Interviewer: The target is a WXG100 family type VII secretion target from Ruminococcus.

Its sequence: MSEHTIRAQTEHPEEAILAFSKELGEYVDTMSRLFLQLKQEHANMHDFWRGEQYDRFSAFLDATVADAVKQLKLLHAMEGDLARKAKLLREAQRQ

The starting nanobody: QVQLQESGGGLVQAGGSLRLSCAASGNTSGVNTMGWYRQAPGKEREFVAGIHRTDKRYADSVKGRFTISRDNAKNTVYLQMNSLKPEDTAVYYCAAGSLAFIFDYWGQGTQVTVSS

This is the structural model for those sequences.
């Protein structure tokens, strides 16, 4: 990365932060939808897969999705923090 | 914590309409998704409609008849239910959360009864 490129990024960081925050939000929304779809598809399998192995896999999947949801909530909080930081930097640059 | 209060339930004849409301209060700054579930006697709770930001989703059984909308200034979601059928009879629950169509908070429910 050239010296000019590094300086330009440090002079207007709020634009880069906002762009990343937006991408992170889209990622979180997409991943949330995919985990919900996975749960639904697994639930639909109950029509023709039953028994202890299904129940064990179901419990594993529920725990896995719950952990993923916890991580997605942390990423969502980061999205909000980044958007707030970018807004503060933008306001400071106007003054 | 988020508190949800439903209103607008009641008794209506088949073919009629009802509008449900759900007001969110408490720490609502992170409430990005809201929606409605319903539970008929002897059945599992089922998804009816949801709204996340501007993206709306509906169960197949209610598409074209029910419309979800949200007033962000009032932290209130609405469910307009038209062309009601006896099979729409259920307790309707408001739900809310931070992630797209993942619901962490639930209301106490409002009864909707559709007579033939």
């Amino acid at each position: 990365m050239s010296e000019h490129t590094i300086r330009a990024q440090t002079e207007h960081p709020e634009e880069a932060i906002l762009a990343f925050s937006k991408e992170l939000g889209e990622y979180v929304d997409t991943m949330s939808r995919l985990f919900l779809q996975l749960k639904q598809e697994h639930a639909n399998m109950h029509d023709f897969w039953r028994g202890e192995q299904y129940d064990r896999f179901s419990a594993f999947l529920d725990a896995t999705v719950a952990d993923a949801v916890k991580q997605l909530k942390l990423l969502h909080a980061m999205e909000g923090d980044l958007a707030r930081k970018a807004k503060l930097l933008r306001e400071a640059q106007r003054q | 914590q988020v508190q949800l209060q439903e209103s607008g339930g009641g008794l209506v004849q088949a073919g009629g309409s009802l509008r449900l409301s759900c007001a969110a209060s408490g720490n609502t700054s992170g409430v990005n998704t809201m929606g409605w579930y319903r539970q008929a006697p002897g059945k599992e709770r089922e998804f009816v409609a949801g709204i996340h930001r501007t993206d709306k989703r509906y169960a197949d059984s209610v598409k074209g008849r029910f419309t979800i909308s949200r007033d962000n200034a009032k932290n209130t979601v609405y469910l307009q239910m038209n062309s009601l059928k006896p099979e729409d009879t259920a307790v309707y629950y408001c739900a809310a959360g931070s992630l797209a169509f993942i619901f962490d908070y639930w209301g106490q429910g409002t009864q909707v009864t559709v007579s033939s």

Every structure and effect on binding here is computed by a prediction model, not measured.

What does Ser98Asn/Phe101Leu do in the binder's CDR3 loop?

Designer: Ser98 grazes target Lys73 and His76, and Phe101 grazes target Arg33 and Leu36. The pair is predicted to be tolerated, without gain, and is not kept. Asn98 rests against target His76, while Leu101 only brushes target Leu36.

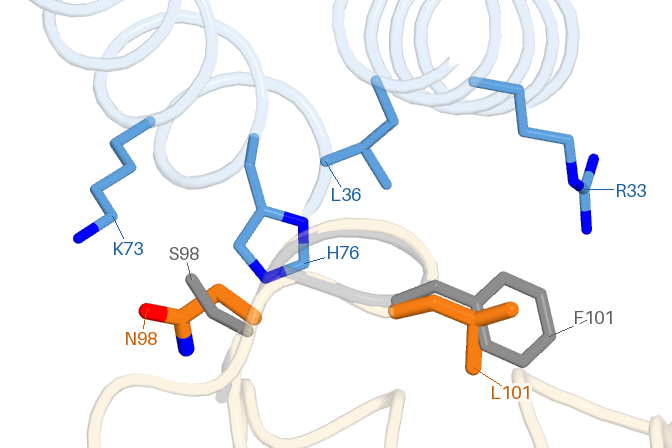
Ser98Asn/Phe101Leu, with old side chains in gray, new ones in orange, and target Arg33, Leu36, Lys73 and His76 in blue. These views use one predicted model apiece and draw its polar contacts as dashes; some don't hold up in repeat predictions, and the text doesn't count them.

Interviewer: What about His52Asn/Ser98Glu/Leu99His/Ile102Val?

Designer: His52, in CDR2, hydrogen-bonds to target Asp29, and Leu99 lies against target Val69, Leu72 and Lys73. Ser98 and Ile102 make only glancing contacts. The variant is predicted to be very damaging, with no reliable placement on the target. Losing leucine's hydrophobic contact may contribute, but the mutations cannot be separated.

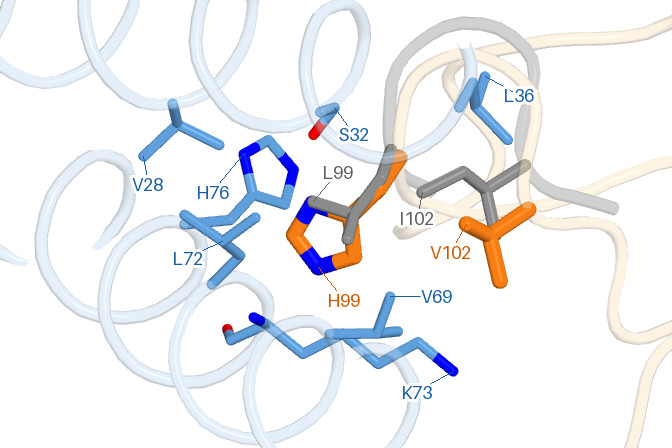
Leu99His/Ile102Val laid onto the earlier pose, near target Val69, Leu72 and Lys73.

Interviewer: And Arg57Val, in CDR2?

Designer: Arg57 sits close to another positive charge, target Arg33. The mutation is expected to help, and this becomes the best design so far. Val57 lightly touches target Leu36. The binder's framework Phe47 now meets target Leu36 and Gln40, and its His52 packs against target Asp29. Removing the repulsion probably lets this side of the binder settle closer.

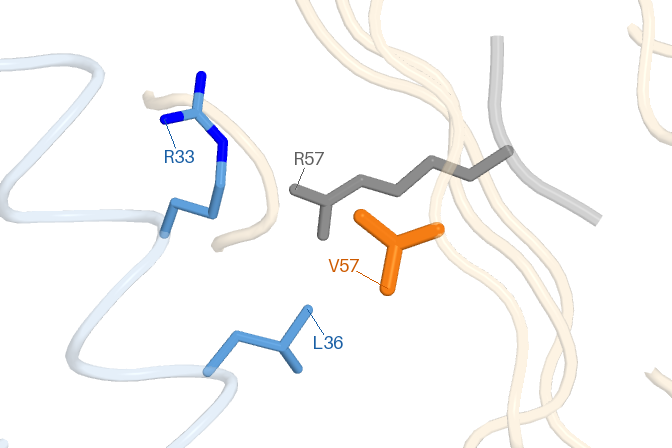
Arg57Val beside target Arg33 and Leu36.

Interviewer: How does Leu99Phe/Ile102His fare on that background?

Designer: Here Leu99 contacts target Leu72, Lys73 and His76, and Ile102 contacts target Val69. The pair is predicted to boost binding and is carried forward. Phe99 keeps leucine's partners and also reaches target Val28 and Ser32, while His102 leans on target Lys73.

New hydrogen bonds join binder Ser98 to target His76, and the binder's Ala100 backbone to target Asp29 and Ser32. Salt bridges from binder Arg53 to target Asp29 and binder Asp104 to target Lys73 are lost. The larger ring plausibly spans the target's helices better, though neither mutation is assessed alone.

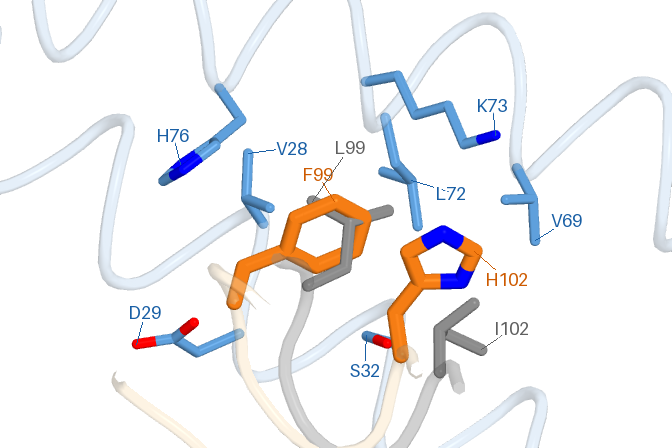
Leu99Phe/Ile102His among target Val28, Ser32, Val69, Leu72, Lys73 and His76.

Interviewer: What happens with Asp55Leu/His102Gln?

Designer: Asp55, in CDR2, forms a salt bridge with target Arg33, and His102 touches target Lys73. Predicted binding is about unchanged, so neither mutation is kept. Leu55 lies against target Asp29 and Arg33, and Gln102 against target Val69. Binder Arg53 regains its bridge to target Asp29, but binder Ser98 loses a hydrogen bond to target His76. The gains and losses may cancel.

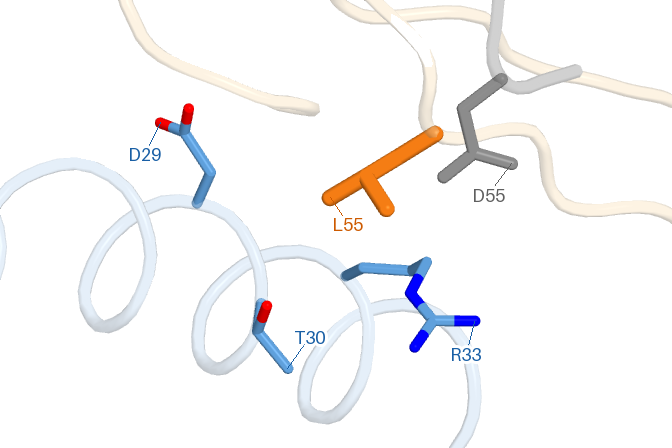
Asp55Leu near target Asp29, Thr30 and Arg33.

Interviewer: And Ser98Asn by itself?

Designer: Ser98 now nestles against target His76, with side-chain and backbone hydrogen bonds. The mutation is expected to hurt. Asn98 hardly reaches that histidine, and the binder's Ala100 backbone loses its bond to target Asp29. Asparagine may be tolerated in the earlier pair because serine has no such bonds to lose in the starting design.

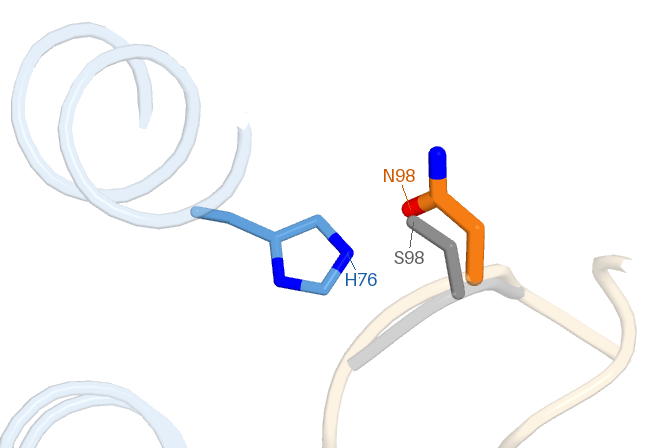
Ser98Asn beside target His76.

Interviewer: What does Val57Ser/Phe99His do?

Designer: Val57 rests on target Leu36, and Phe99 on target Val28, Ser32, Leu72, Lys73 and His76. This variant is predicted to bind far more weakly, and no dependable arrangement emerges. Both mutations put polar groups against hydrophobic target residues, a likely cost, although their shares are unknown.

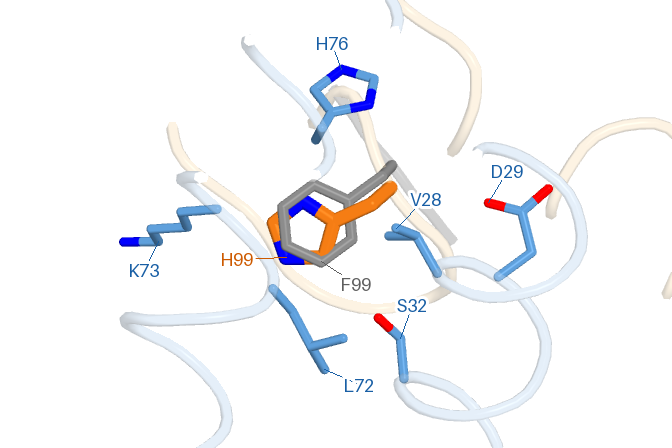
Phe99His among target Val28, Ser32, Leu72, Lys73 and His76.

Interviewer: How about Ala100Lys, in CDR3?

Designer: Ala100 sits against target Asp29, and its backbone hydrogen-bonds to target Asp29 and Ser32. Lysine is predicted to diminish binding sharply. It forms a salt bridge with that aspartate but also approaches the positive target Arg33. The binder shifts, losing hydrogen bonds from its His52 and Ser98. The site probably has little room for a long, positive side chain.

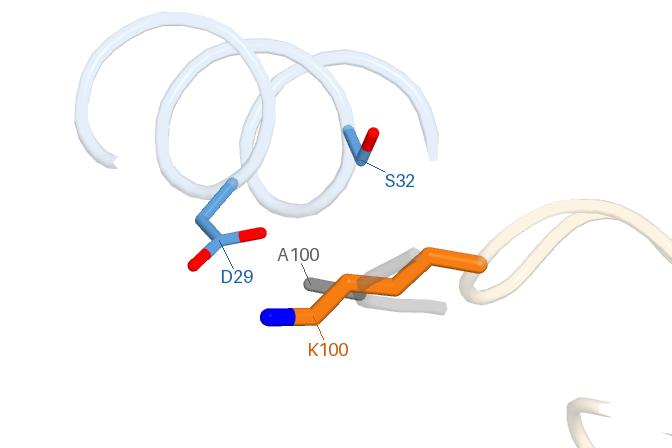
Ala100Lys beside target Asp29 and Ser32.

Interviewer: What comes of Asn32Ser/His52Phe/Thr54Ser/Lys56Thr?

Designer: The binder's Asn32, in CDR1, and Thr54, in CDR2, have no lasting target contact. Lys56 skims target Arg33, and His52 both touches and hydrogen-bonds to target Asp29. The set is predicted to be advantageous and becomes the best design so far. Phe52 still lies against that aspartate, without the hydrogen bond, and the other new residues make no persistent contact. These contacts don't explain the gain, and no single mutation can take the credit.

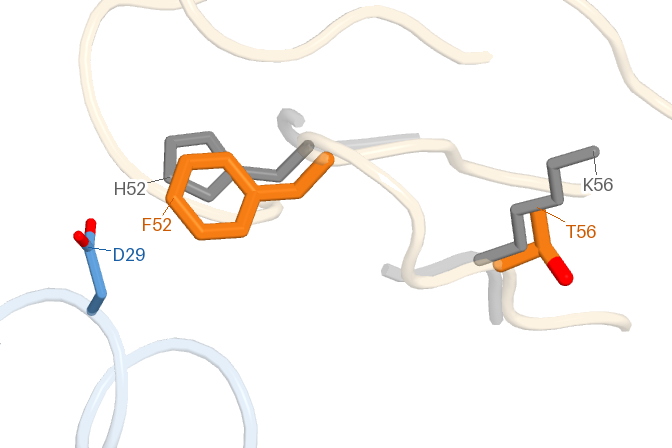
His52Phe/Lys56Thr with target Asp29.

Interviewer: And His102Asp?

Designer: His102 leans on target Lys73. Aspartate is expected to hurt greatly, even though it forms a salt bridge with that lysine and touches target Val69. Binder Phe52 leaves target Asp29, and binder Arg53 trades target Glu26 for other partners, including target Glu79. The new charge pair seems to come at the price of rearranging CDR2's contacts.

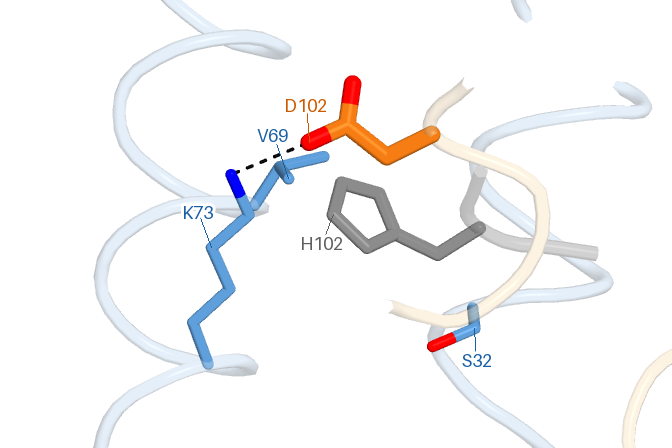
His102Asp near target Ser32, Val69 and Lys73.

Interviewer: What about Phe52Lys/Ser98Thr/Phe99Arg/His102Ala?

Designer: Phe52 meets target Asp29, Ser98 bonds to target His76, Phe99 fills the patch around target Val28 and Leu72, and His102 touches target Lys73. The combination is predicted to be severely damaging and yields no convincing complex. Arg99 would bring positive charge to a partly hydrophobic patch beside target Lys73, though the other mutations may matter too.

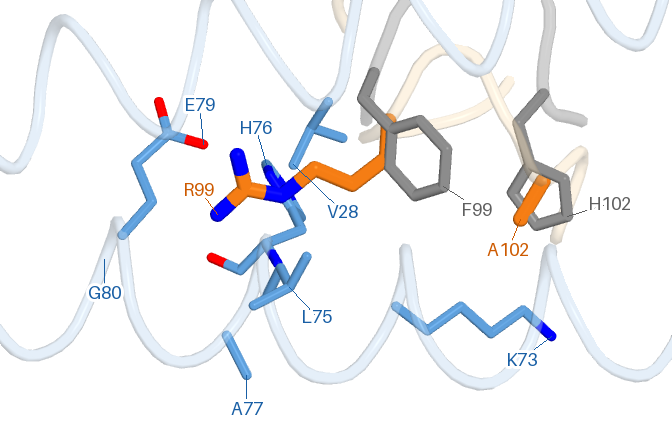
Phe99Arg/His102Ala laid onto the earlier pose, near target Val28, Lys73, His76 and Glu79.

Interviewer: How does Ser98Tyr fare?

Designer: Ser98 holds target His76 through close contact and a hydrogen bond. With tyrosine, the design is predicted to bind much more weakly. Tyr98 finds no stable partner, the binder moves, and its Phe52 and Arg53 lose target Asp29 and Glu26, respectively. Together with Ser98Asn, this suggests that serine's small size suits the snug fit.

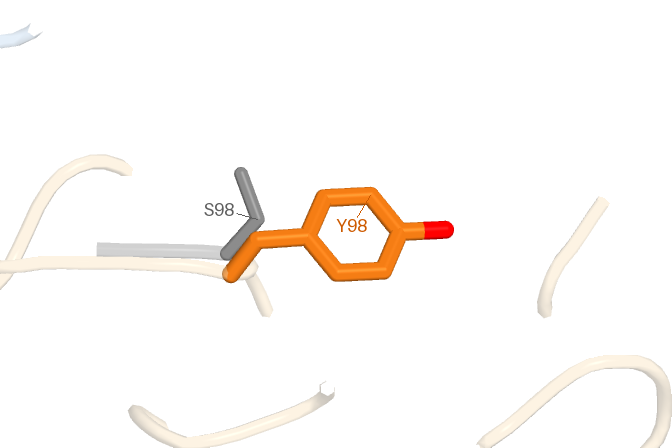
Ser98Tyr with the old binder laid onto the new pose, and no target residue near enough to draw.

Interviewer: And Phe99Asn?

Designer: Phe99 stretches from target Val28 and Ser32 across to target Leu72, Lys73 and His76. Asparagine is predicted to diminish binding drastically, leaving the binder's position uncertain. This mutation isolates position 99, and a short polar amide probably cannot replace the ring's broad hydrophobic surface.

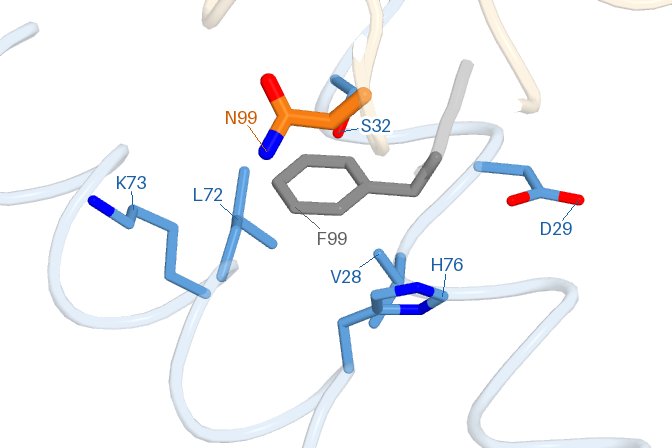
Phe99Asn among target Val28, Ser32, Leu72, Lys73 and His76.

Interviewer: What does Arg53Ala do?

Designer: Arg53, in CDR2, forms a salt bridge with target Glu26 in this design. Alanine is expected to hurt badly, and no trustworthy binding arrangement remains. It has neither the reach nor the charge to engage that glutamate, which suggests the arginine anchors the loop.

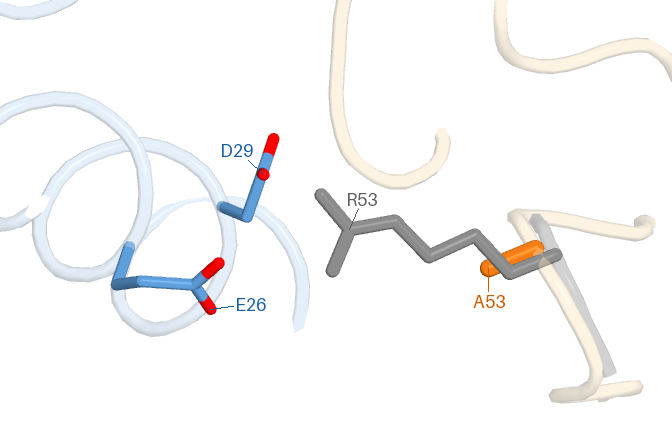
Arg53Ala laid onto the earlier pose, near target Glu26 and Asp29.

Interviewer: How about Phe101Tyr?

Designer: Phe101 now lies firmly against target Arg33 and Leu36. Adding a hydroxyl is predicted to be highly damaging. Tyr101 keeps both partners and adds target Ser32, but the binder shifts. Its Arg53 loses target Glu26, and its Tyr58 backbone loses a hydrogen bond to target Gln40. The hydroxyl may not fit without displacing the wider interface.

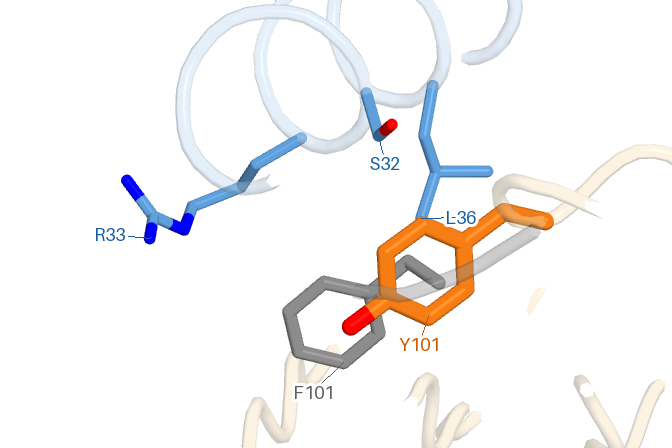
Phe101Tyr beside target Ser32, Arg33 and Leu36.

Interviewer: And Phe99Thr?

Designer: Phe99 covers the patch around target Val28, Leu72 and His76. The threonine variant is predicted to bind far more weakly and cannot be placed reliably. Like asparagine, threonine is probably too small and polar for that surface.

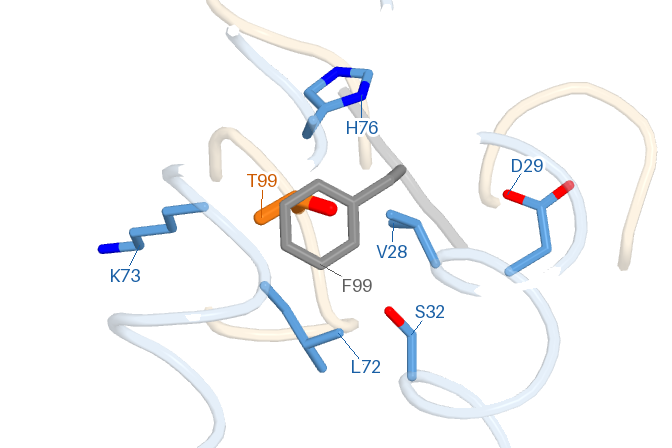
Phe99Thr among target Val28, Ser32, Leu72, Lys73 and His76.

Interviewer: Which design comes out best overall?

Designer: The one carrying Asn32Ser/His52Phe/Thr54Ser/Lys56Thr/Arg57Val/Leu99Phe/Ile102His. It is predicted to bind far more tightly than the starting nanobody, with moderate confidence in the modelled interface.

Its sequence: QVQLQESGGGLVQAGGSLRLSCAASGNTSGVSTMGWYRQAPGKEREFVAGIFRSDTVYADSVKGRFTISRDNAKNTVYLQMNSLKPEDTAVYYCAAGSFAFHFDYWGQGTQVTVSS

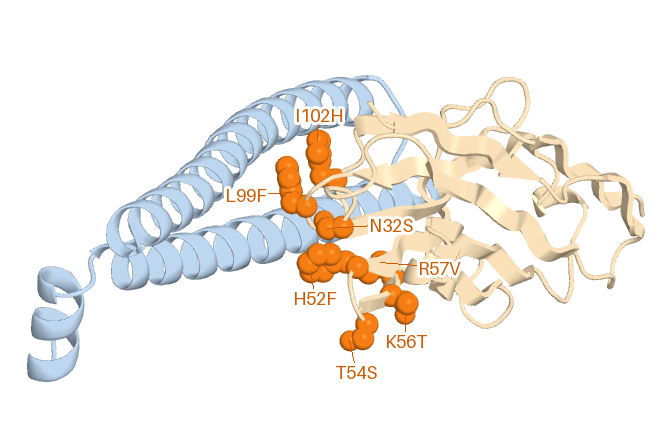
The final complex, with the target in pale blue, the binder in pale orange and the mutated side chains as orange spheres.

Interviewer: So what does this target want from a binder?

Designer: The predictions favor a CDR3 fitted closely to the target's helices. At its center is a large hydrophobic residue, Phe99, covering target Val28, Ser32, Leu72, Lys73 and His76. Small residues flank it, with Ser98 bonding to target His76 and the Ala100 backbone to target Asp29 and Ser32. Phe101 lays a plain aromatic ring against target Arg33 and Leu36, while His102 and Asp104 engage target Lys73.

In CDR2, they favor a positive Arg53 for target Glu26 and an uncharged Val57 beside target Arg33 and Leu36, supported by framework Phe47. Phe52 rests on target Asp29, though its own contribution is unresolved, and binder Asp55 appears replaceable, at least alongside His102Gln.

They disfavor positive charge near target Arg33, polar or charged residues at binder position 99, bulk at 98 or 100, tyrosine at 101 and aspartate at 102. A new salt bridge is not expected to help here if it displaces the contacts already holding the binder in place.